The target is EH225_11160, a bacterial nucleoid-associated protein. The site is largely helical, combining greasy methionine and leucine side chains with polar ones, notably glutamines.

Target sequence: MKGGMNQILKQAQKMQEELSKVQENLVNITVEGSSGGGMVTVTANCQNQVLEVKIEQEVIDPDDKEMLEDLVAAAVNQALENAQKRSQEEMSKVTGGMLGNLPGGFKLPGM

The starting binder has 64 residues, with two helices joined by a loop: VSAREVIAFLQRLLRQLDRLEARVRRGPRRSPPTASEIRFYRRLKRQVRRMLRVAMRELRREAA

A model of the two together, with the target as the first chain:
């Protein structure tokens, strides 16, 4: 009985440890989105955090702020799309590893 | 380790998996989650729920 609880806890702790490693890796992977031919560039990570927005001086016009707003939105959306695509690629690489680290899948004591 | 401690850990892990799955589902419309990504979180949650059922049975046995 107690041995079965210890085994379950160890497997759950290993699962949590592997999830944490994947999430930390995704935080460190950056992607880029741009709009206006590079006039606005956005850097994001694979946890969908926007890290940097770079705006070329030439698009900063007080009389046409709507154009800047559109370019920023477009660049952010592209960066987040790229982050999601890269996250999906990274997750597919590690899914077999996490399930493979649970020997023969999860087995209950006495089963 | 006690069944109660194991239950507490598994419940926290299940909440973490729920949050991770929700983040994936809320991603950009043009990059929807893949079937394999969704299946991954479902499989993990299924395993955690099975572990939780075993621990809850043990807790009831200890209380009797």
């Amino acid at each position: 009985m107690k041995g079965g609880m210890n085994q379950i806890l160890k497997q759950a702790q290993k699962m949590q440890e592997e999830l944490s490693k994947v999430q930390e890796n995704l935080v460190n992977i950056t992607v880029e989105g741009s709009s206006g031919g590079g006039m606005v560039t956005v850097t994001a990570n694979c946890q969908n955090q926007v890290l940097e927005v770079k705006i070329e001086q030439e698009v900063i016009d007080p009389d046409d702020k709507e154009m800047l707003e559109d370019l920023v939105a477009a660049a952010v959306n592209q960066a987040l799309e790229n982050a999601q695509k890269r996250s999906q690629e990274e997750m597919s690489k590690v899914t077999g590893g996490m399930l493979g680290n649970l020997p023969g899948g999860f087995k209950l004591p006495g089963m | 380790v006690s069944a109660r401690e194991v239950i507490a850990f598994l419940q926290r892990l299940l909440r973490q998996l729920d949050r991770l799955e929700a983040r994936v589902r809320r991603g950009p419309r043009r990059s929807p989650p893949t079937a394999s990504e969704i299946r991954f979180y479902r499989r993990l949650k299924r395993q955690v729920r099975r572990m939780l059922r075993v621990a809850m049975r043990e807790l009831r046995r200890e209380a009797a």

All structures and binding outcomes here are predictions, untested by experiment. Swaps are always in the binder, and the partners they contact belong to the target.

## Trial 1

Swapping phenylalanine 9 to alanine, leucine 20 to arginine, arginine 30 to alanine and glutamate 58 to lysine gives a binder predicted to bind more weakly than the start. The Phe9 ring covers the target's Leu9, Ala12, Gln13 and Gln16, whereas alanine only grazes Leu9. The binder's salt bridge from Arg30 to Glu81 also goes. These losses may outweigh Arg20's new hydrogen bond to the Leu19 backbone.

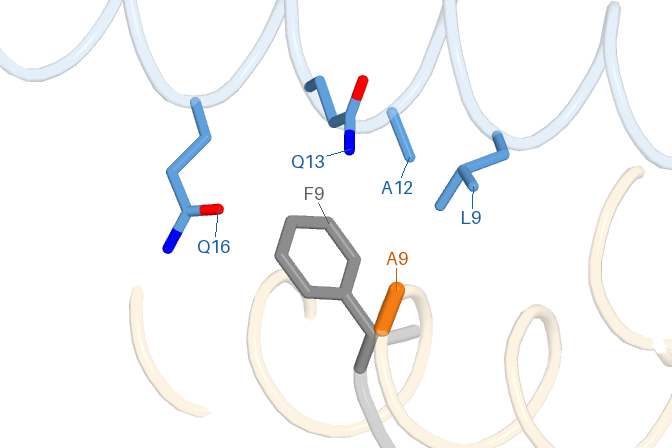
Phenylalanine 9 to alanine, with the old side chain gray, the new one orange, and target Leu9, Ala12, Gln13 and Gln16 blue. In every panel, a dashed line is a polar contact in that particular model; the text goes by what most predictions agree on, which may be fewer bonds.

## Trial 2

With valine 1 to leucine, phenylalanine 9 to tyrosine, leucine 44 to phenylalanine and methionine 51 to tyrosine, the design is predicted to bind more weakly. Tyr9 hydrogen-bonds to the target's Gln16, and Tyr51 reaches Met15 and Leu108 in place of Phe106. However, the binder's first residue loses Met5 and Asn6, so extra bulk does not simply add contact.

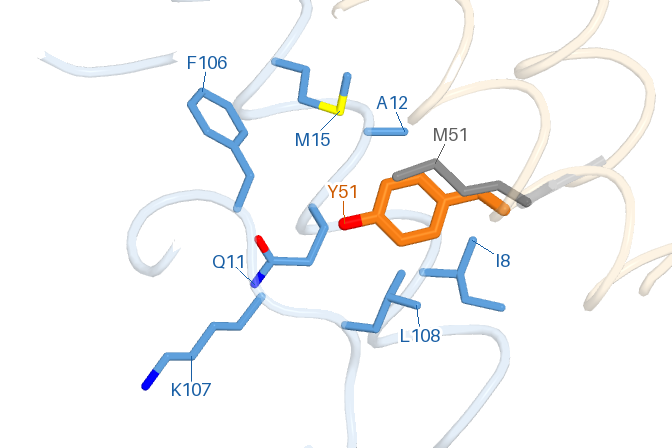
Methionine 51 to tyrosine beside target Ile8, Gln11, Met15, Phe106 and Leu108.

## Trial 3

Threonine 34 to serine and serine 36 to glycine yield a design predicted to bind more tightly. Thr34 merely rests against the target's Gln88, while Ser34 hydrogen-bonds to it and touches Gln84. Gly36 makes little contact. The binder also gains hydrogen bonds from the Pro32 backbone to Gln84 and from Glu37 to Ser87. Smaller side chains may let it settle against this polar patch. Both swaps carry forward.

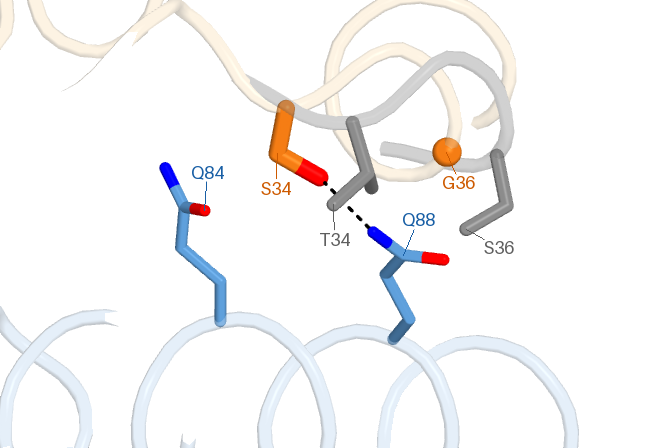
Threonine 34 to serine and serine 36 to glycine, overlaid near target Gln84 and Gln88.

## Trial 4

After leucine 44 to glutamate and arginine 61 to tyrosine, the binder is predicted to bind more weakly than the best design so far. Leu44 sits among the target's Met15, Met98 and Leu99. Glutamate hydrogen-bonds to the Met98 backbone but loses Leu99, and a charge is probably costly in such greasy surroundings. Tyr61 touches Met1, as arginine does.

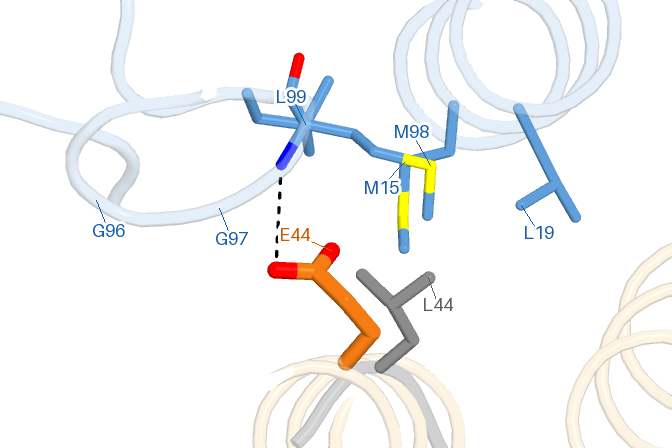
Leucine 44 to glutamate among target Met15, Gly97, Met98 and Leu99.

## Trial 5

The pairing of leucine 17 to proline with leucine 44 to phenylalanine is predicted to bind more weakly. Phe44 exchanges the target's Leu99 for Leu19, while Pro17 keeps little of Leu17's contact with Leu19. Proline lacks the backbone hydrogen a helix needs, and may distort the first helix.

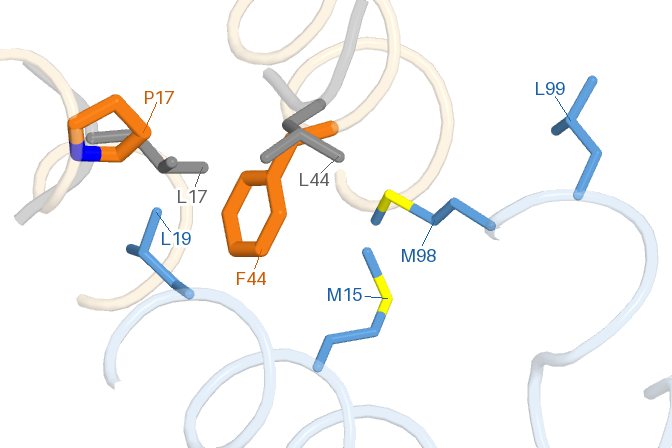
Leucine 44 to phenylalanine and leucine 17 to proline near target Met15, Leu19, Met98 and Leu99.

## Trial 6

Proline 28 to valine and phenylalanine 40 to leucine leave the design predicted to bind more weakly. In the loop, valine gives up the target's Asn48 and Leu80 and just brushes Gln84. Leu40 keeps Met91 and Thr95 and adds Ser92, but misses Leu19 and Met98. Either loss could matter.

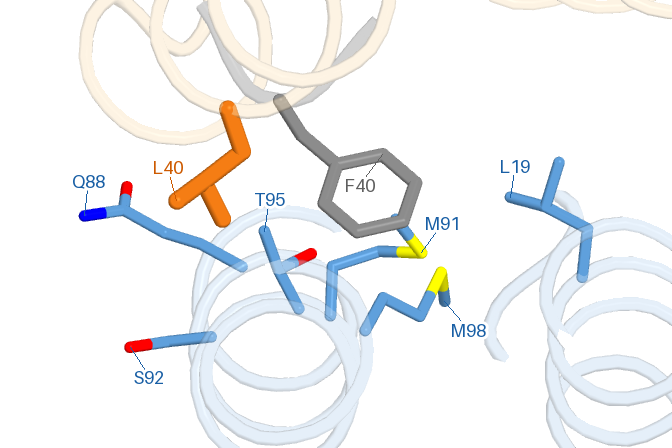
Phenylalanine 40 to leucine near target Leu19, Met91, Ser92, Thr95 and Met98.

## Trial 7

Given methionine 51 to isoleucine and arginine 61 to tyrosine, the binder is predicted to bind more weakly. Ile51 retains the target's Ile8 but trades Gln11 and Leu108 for Leu102 and Pro103, and Tyr61 loses Met1. Flexible methionine may fit here better than a branched side chain.

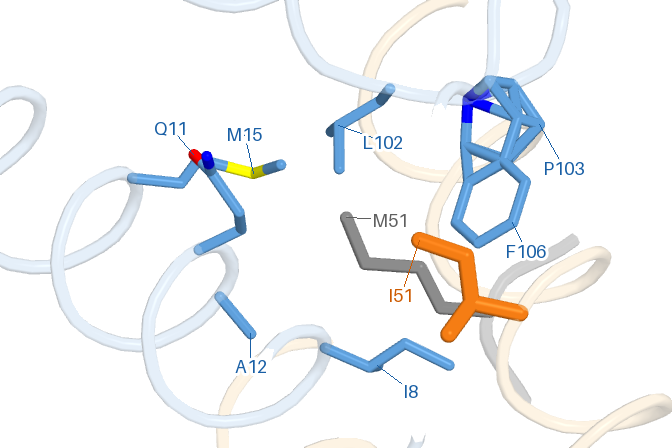
Methionine 51 to isoleucine beside target Ile8, Gln11, Leu102 and Pro103.

## Trial 8

Valine 6 to isoleucine with leucine 17 to tryptophan is predicted to bind far more weakly. The original side chains lie against the target's Met5 and Leu19, respectively. Larger ones may crowd the interface, but the variant cannot be placed reliably enough to tell.

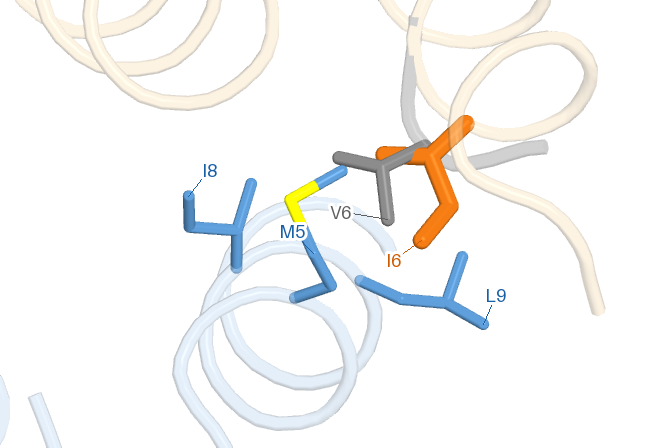
Valine 6 to isoleucine near target Met5, Ile8 and Leu9.

## Trial 9

A design with tyrosine 41 to methionine and leucine 44 to tryptophan is predicted to bind more weakly. Met41 cannot make tyrosine's hydrogen bond to the target's Gln23 and hardly reaches Met91. Trp44 adds Glu18 and Leu102 but loses Leu99. The binder's Ser34 also loses its bond to Gln88, suggesting a wider disturbance.

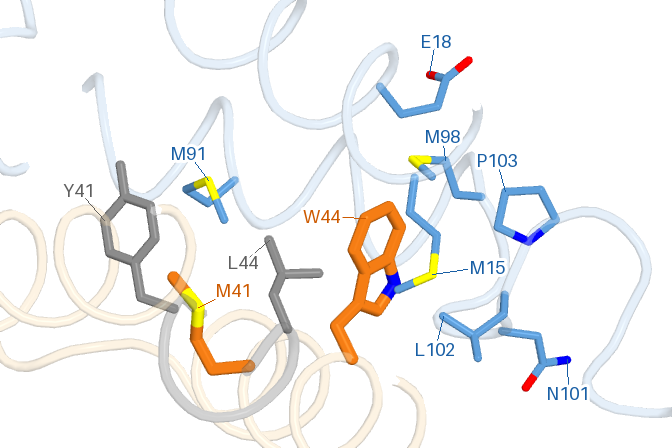
Leucine 44 to tryptophan and tyrosine 41 to methionine near target Met15, Glu18, Met91, Met98 and Leu102.

## Trial 10

With phenylalanine 40 to histidine and glutamine 47 to isoleucine, the binder is predicted to bind more tightly. His40 gives up the target's Leu19, Met91 and Met98, but touches Leu99 and hydrogen-bonds to Thr95 and the Gly96 backbone, bonds that phenylalanine cannot make. Ile47 meets Phe106, where glutamine touched Met15 and Leu99. The polar ring, the new hydrophobic pairing or both may help. These swaps join the best design so far.

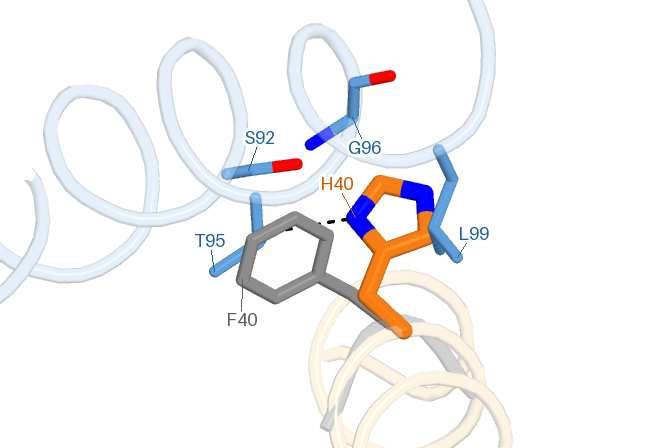
Phenylalanine 40 to histidine, overlaid near target Ser92, Thr95, Gly96 and Leu99.

## Trial 11

Glutamine 16 to arginine and arginine 43 to leucine produce a design predicted to bind more weakly. Arg16 keeps the hydrogen bond to the target's Ser20 but not the one to Gln23, and position 43 moves from Leu99 to Thr95. The binder shifts, separating its Leu20 from Met91 and its Pro28 from Gln84, apparently without enough compensation.

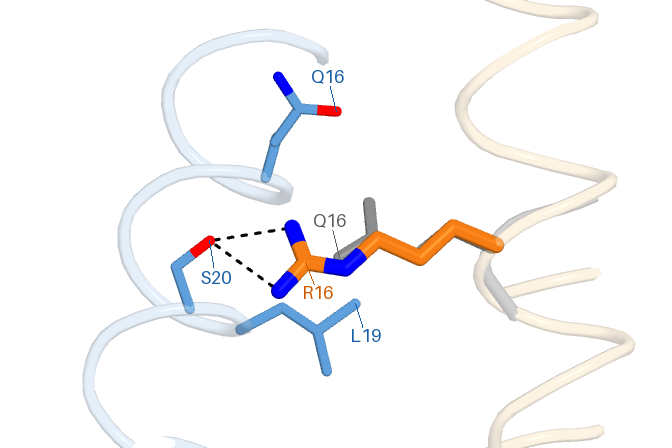
Binder glutamine 16 to arginine, overlaid near target Gln16, Leu19 and Ser20.

## Trial 12

Combining phenylalanine 9 to tyrosine with leucine 44 to tyrosine gives a binder predicted to bind far more weakly. Tyr9 loses the target's Gln16. Tyr44 keeps Met98 and finds Leu19, but abandons Met15, Thr95 and Leu99. A large ring with a hydroxyl may fit this mostly hydrophobic patch poorly.

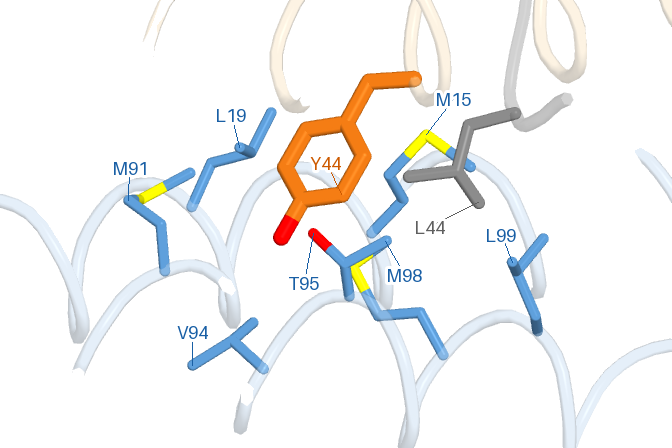
Leucine 44 to tyrosine among target Met15, Leu19, Thr95, Met98 and Leu99.

## Trial 13

After leucine 10 to lysine and glutamate 37 to leucine, the design is predicted to bind far more weakly. Its placement is uncertain, so any explanation is tentative. Lysine puts a charge where Leu10 meets the target's Ile8, and leucine cannot reproduce Glu37's hydrogen bonds to Thr95 and the Ser92 backbone.

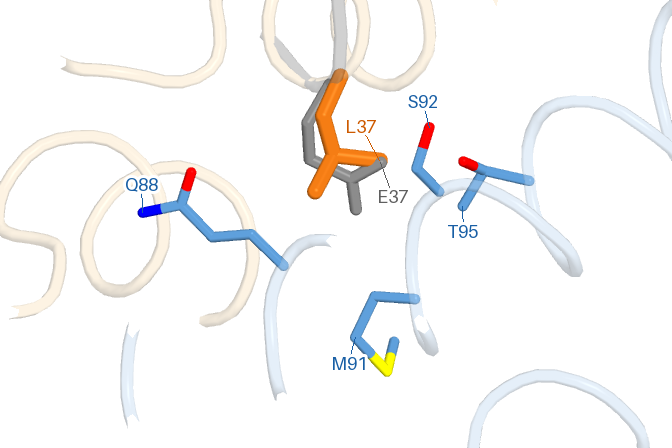
Glutamate 37 to leucine, overlaid near target Gln88, Met91, Ser92 and Thr95.

## Trial 14

The variant carrying alanine 3 to glutamate, valine 6 to isoleucine, leucine 44 to methionine and methionine 51 to glutamine is predicted to bind far more weakly. No dependable arrangement emerges to explain why. Glutamine may suit the target's Ile8 and Leu108 less than methionine does. Ile6, facing Met5, recurs from trial 8 but is not isolated in either.

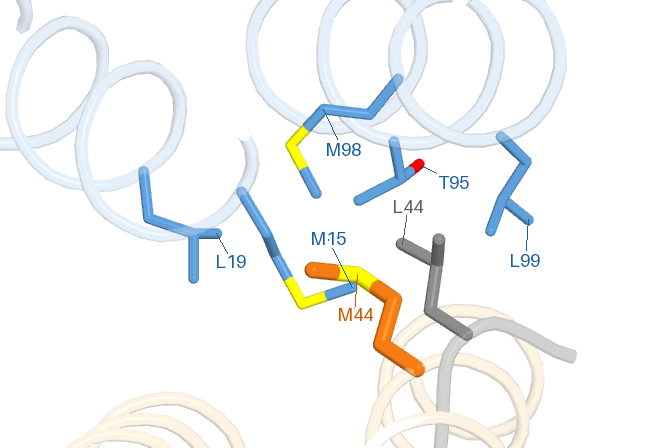
Leucine 44 to methionine near target Met15, Leu19, Thr95, Met98 and Leu99.

## Trial 15

With leucine 13 to isoleucine and leucine 20 to proline, the binder is predicted to bind far more weakly. Leu13 normally lies against the target's Ala12, Met15 and Gln16, and Leu20 against Leu19, Gln23 and Met91. The variant's contacts are too uncertain to read, but both replacements favor helices less than leucine, especially proline.

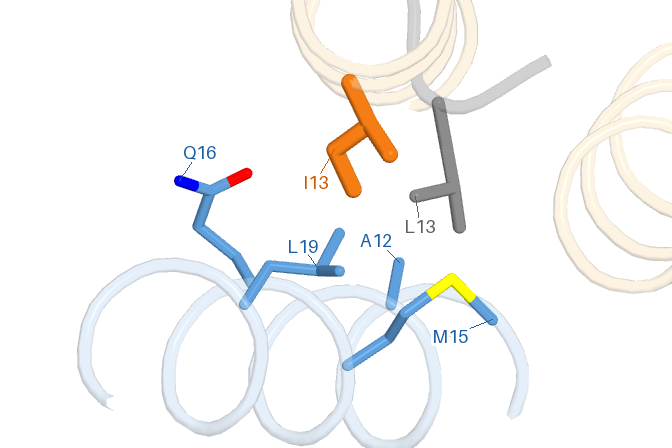
Leucine 13 to isoleucine beside target Ala12, Met15, Gln16 and Leu19.

## Trial 16

Glutamine 16 to asparagine and tyrosine 41 to glutamine leave a design predicted to bind far more weakly. The shorter Asn16 bonds to the target's Gln16 instead of Ser20 and Gln23, while Gln41 loses Thr95 and finds no lasting partner. The binder's Leu20 also leaves Leu19 and Gln23, suggesting that the middle of the interface loosens.

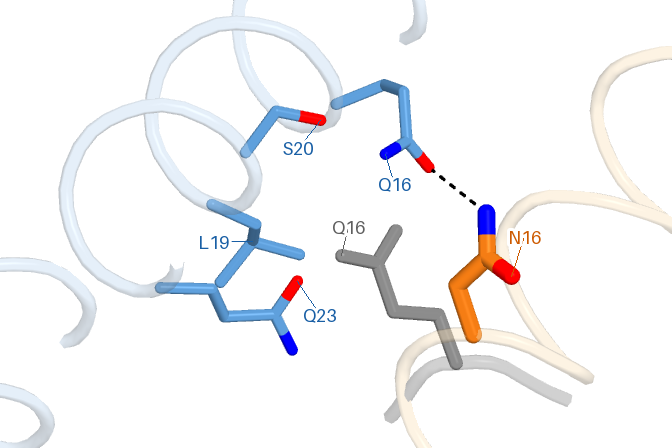
Binder glutamine 16 to asparagine near target Gln16, Leu19, Ser20 and Gln23.

## Trial 17

Together, glutamine 16 to arginine, glycine 27 to arginine, proline 33 to alanine and arginine 43 to leucine give a design predicted to bind more tightly. The binder shifts, bringing Arg27 against the target's Gln84 and Ala33 against Gln84 and Lys85, where the old residues made only glancing contact. Arg16 bonds to Ser20, and Leu43 meets Thr95, Leu99 and Phe106. Since Arg16 and Leu43 lose as a pair in trial 11, one or both added swaps make the difference, perhaps by reseating the loop. All four are kept.

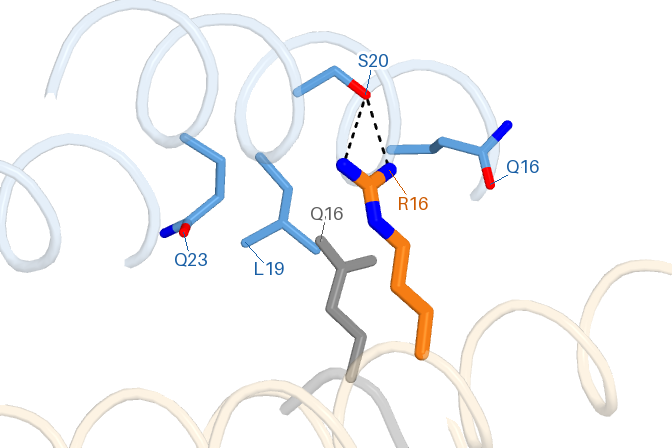
Binder glutamine 16 to arginine near target Gln16, Leu19, Ser20 and Gln23.

## What the predictions favor

The best design overall combines the swaps of trials 3, 10 and 17. It has a confidently modelled interface and is predicted to bind far more tightly than the start.

Final sequence: VSAREVIAFLQRLLRRLDRLEARVRRRPRRSPASAGEIRHYRLLKRIVRRMLRVAMRELRREAA

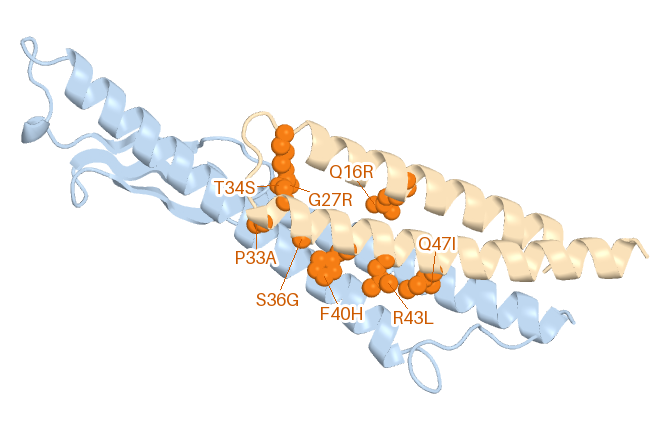
The final complex, with the target pale blue, the binder pale orange and side chains changed from the start as orange spheres.

Because swaps come in groups, preferences at single positions are inferences. The predictions favor hydrophobic binder residues along the target's Met5 to Leu19 stretch: Val6, Phe9, Leu13, Leu17 and Leu20 on the first helix, and Leu44, Ile47 and Met51 on the second. The binder's Leu43 adds greasy contact with Leu99 and Phe106.

Polar target residues call for hydrogen-bonding partners: a long side chain at binder position 16 for Ser20, Tyr41 for Gln23, Ser34 and the loop for Gln84, Glu37 for Ser87, and His40 for Gln88 and Thr95.

The predictions argue against prolines within the first helix, charges at binder positions 10 and 44, large rings in place of Leu44, and swaps that strip Glu37 or Tyr41 of their hydrogen bonds.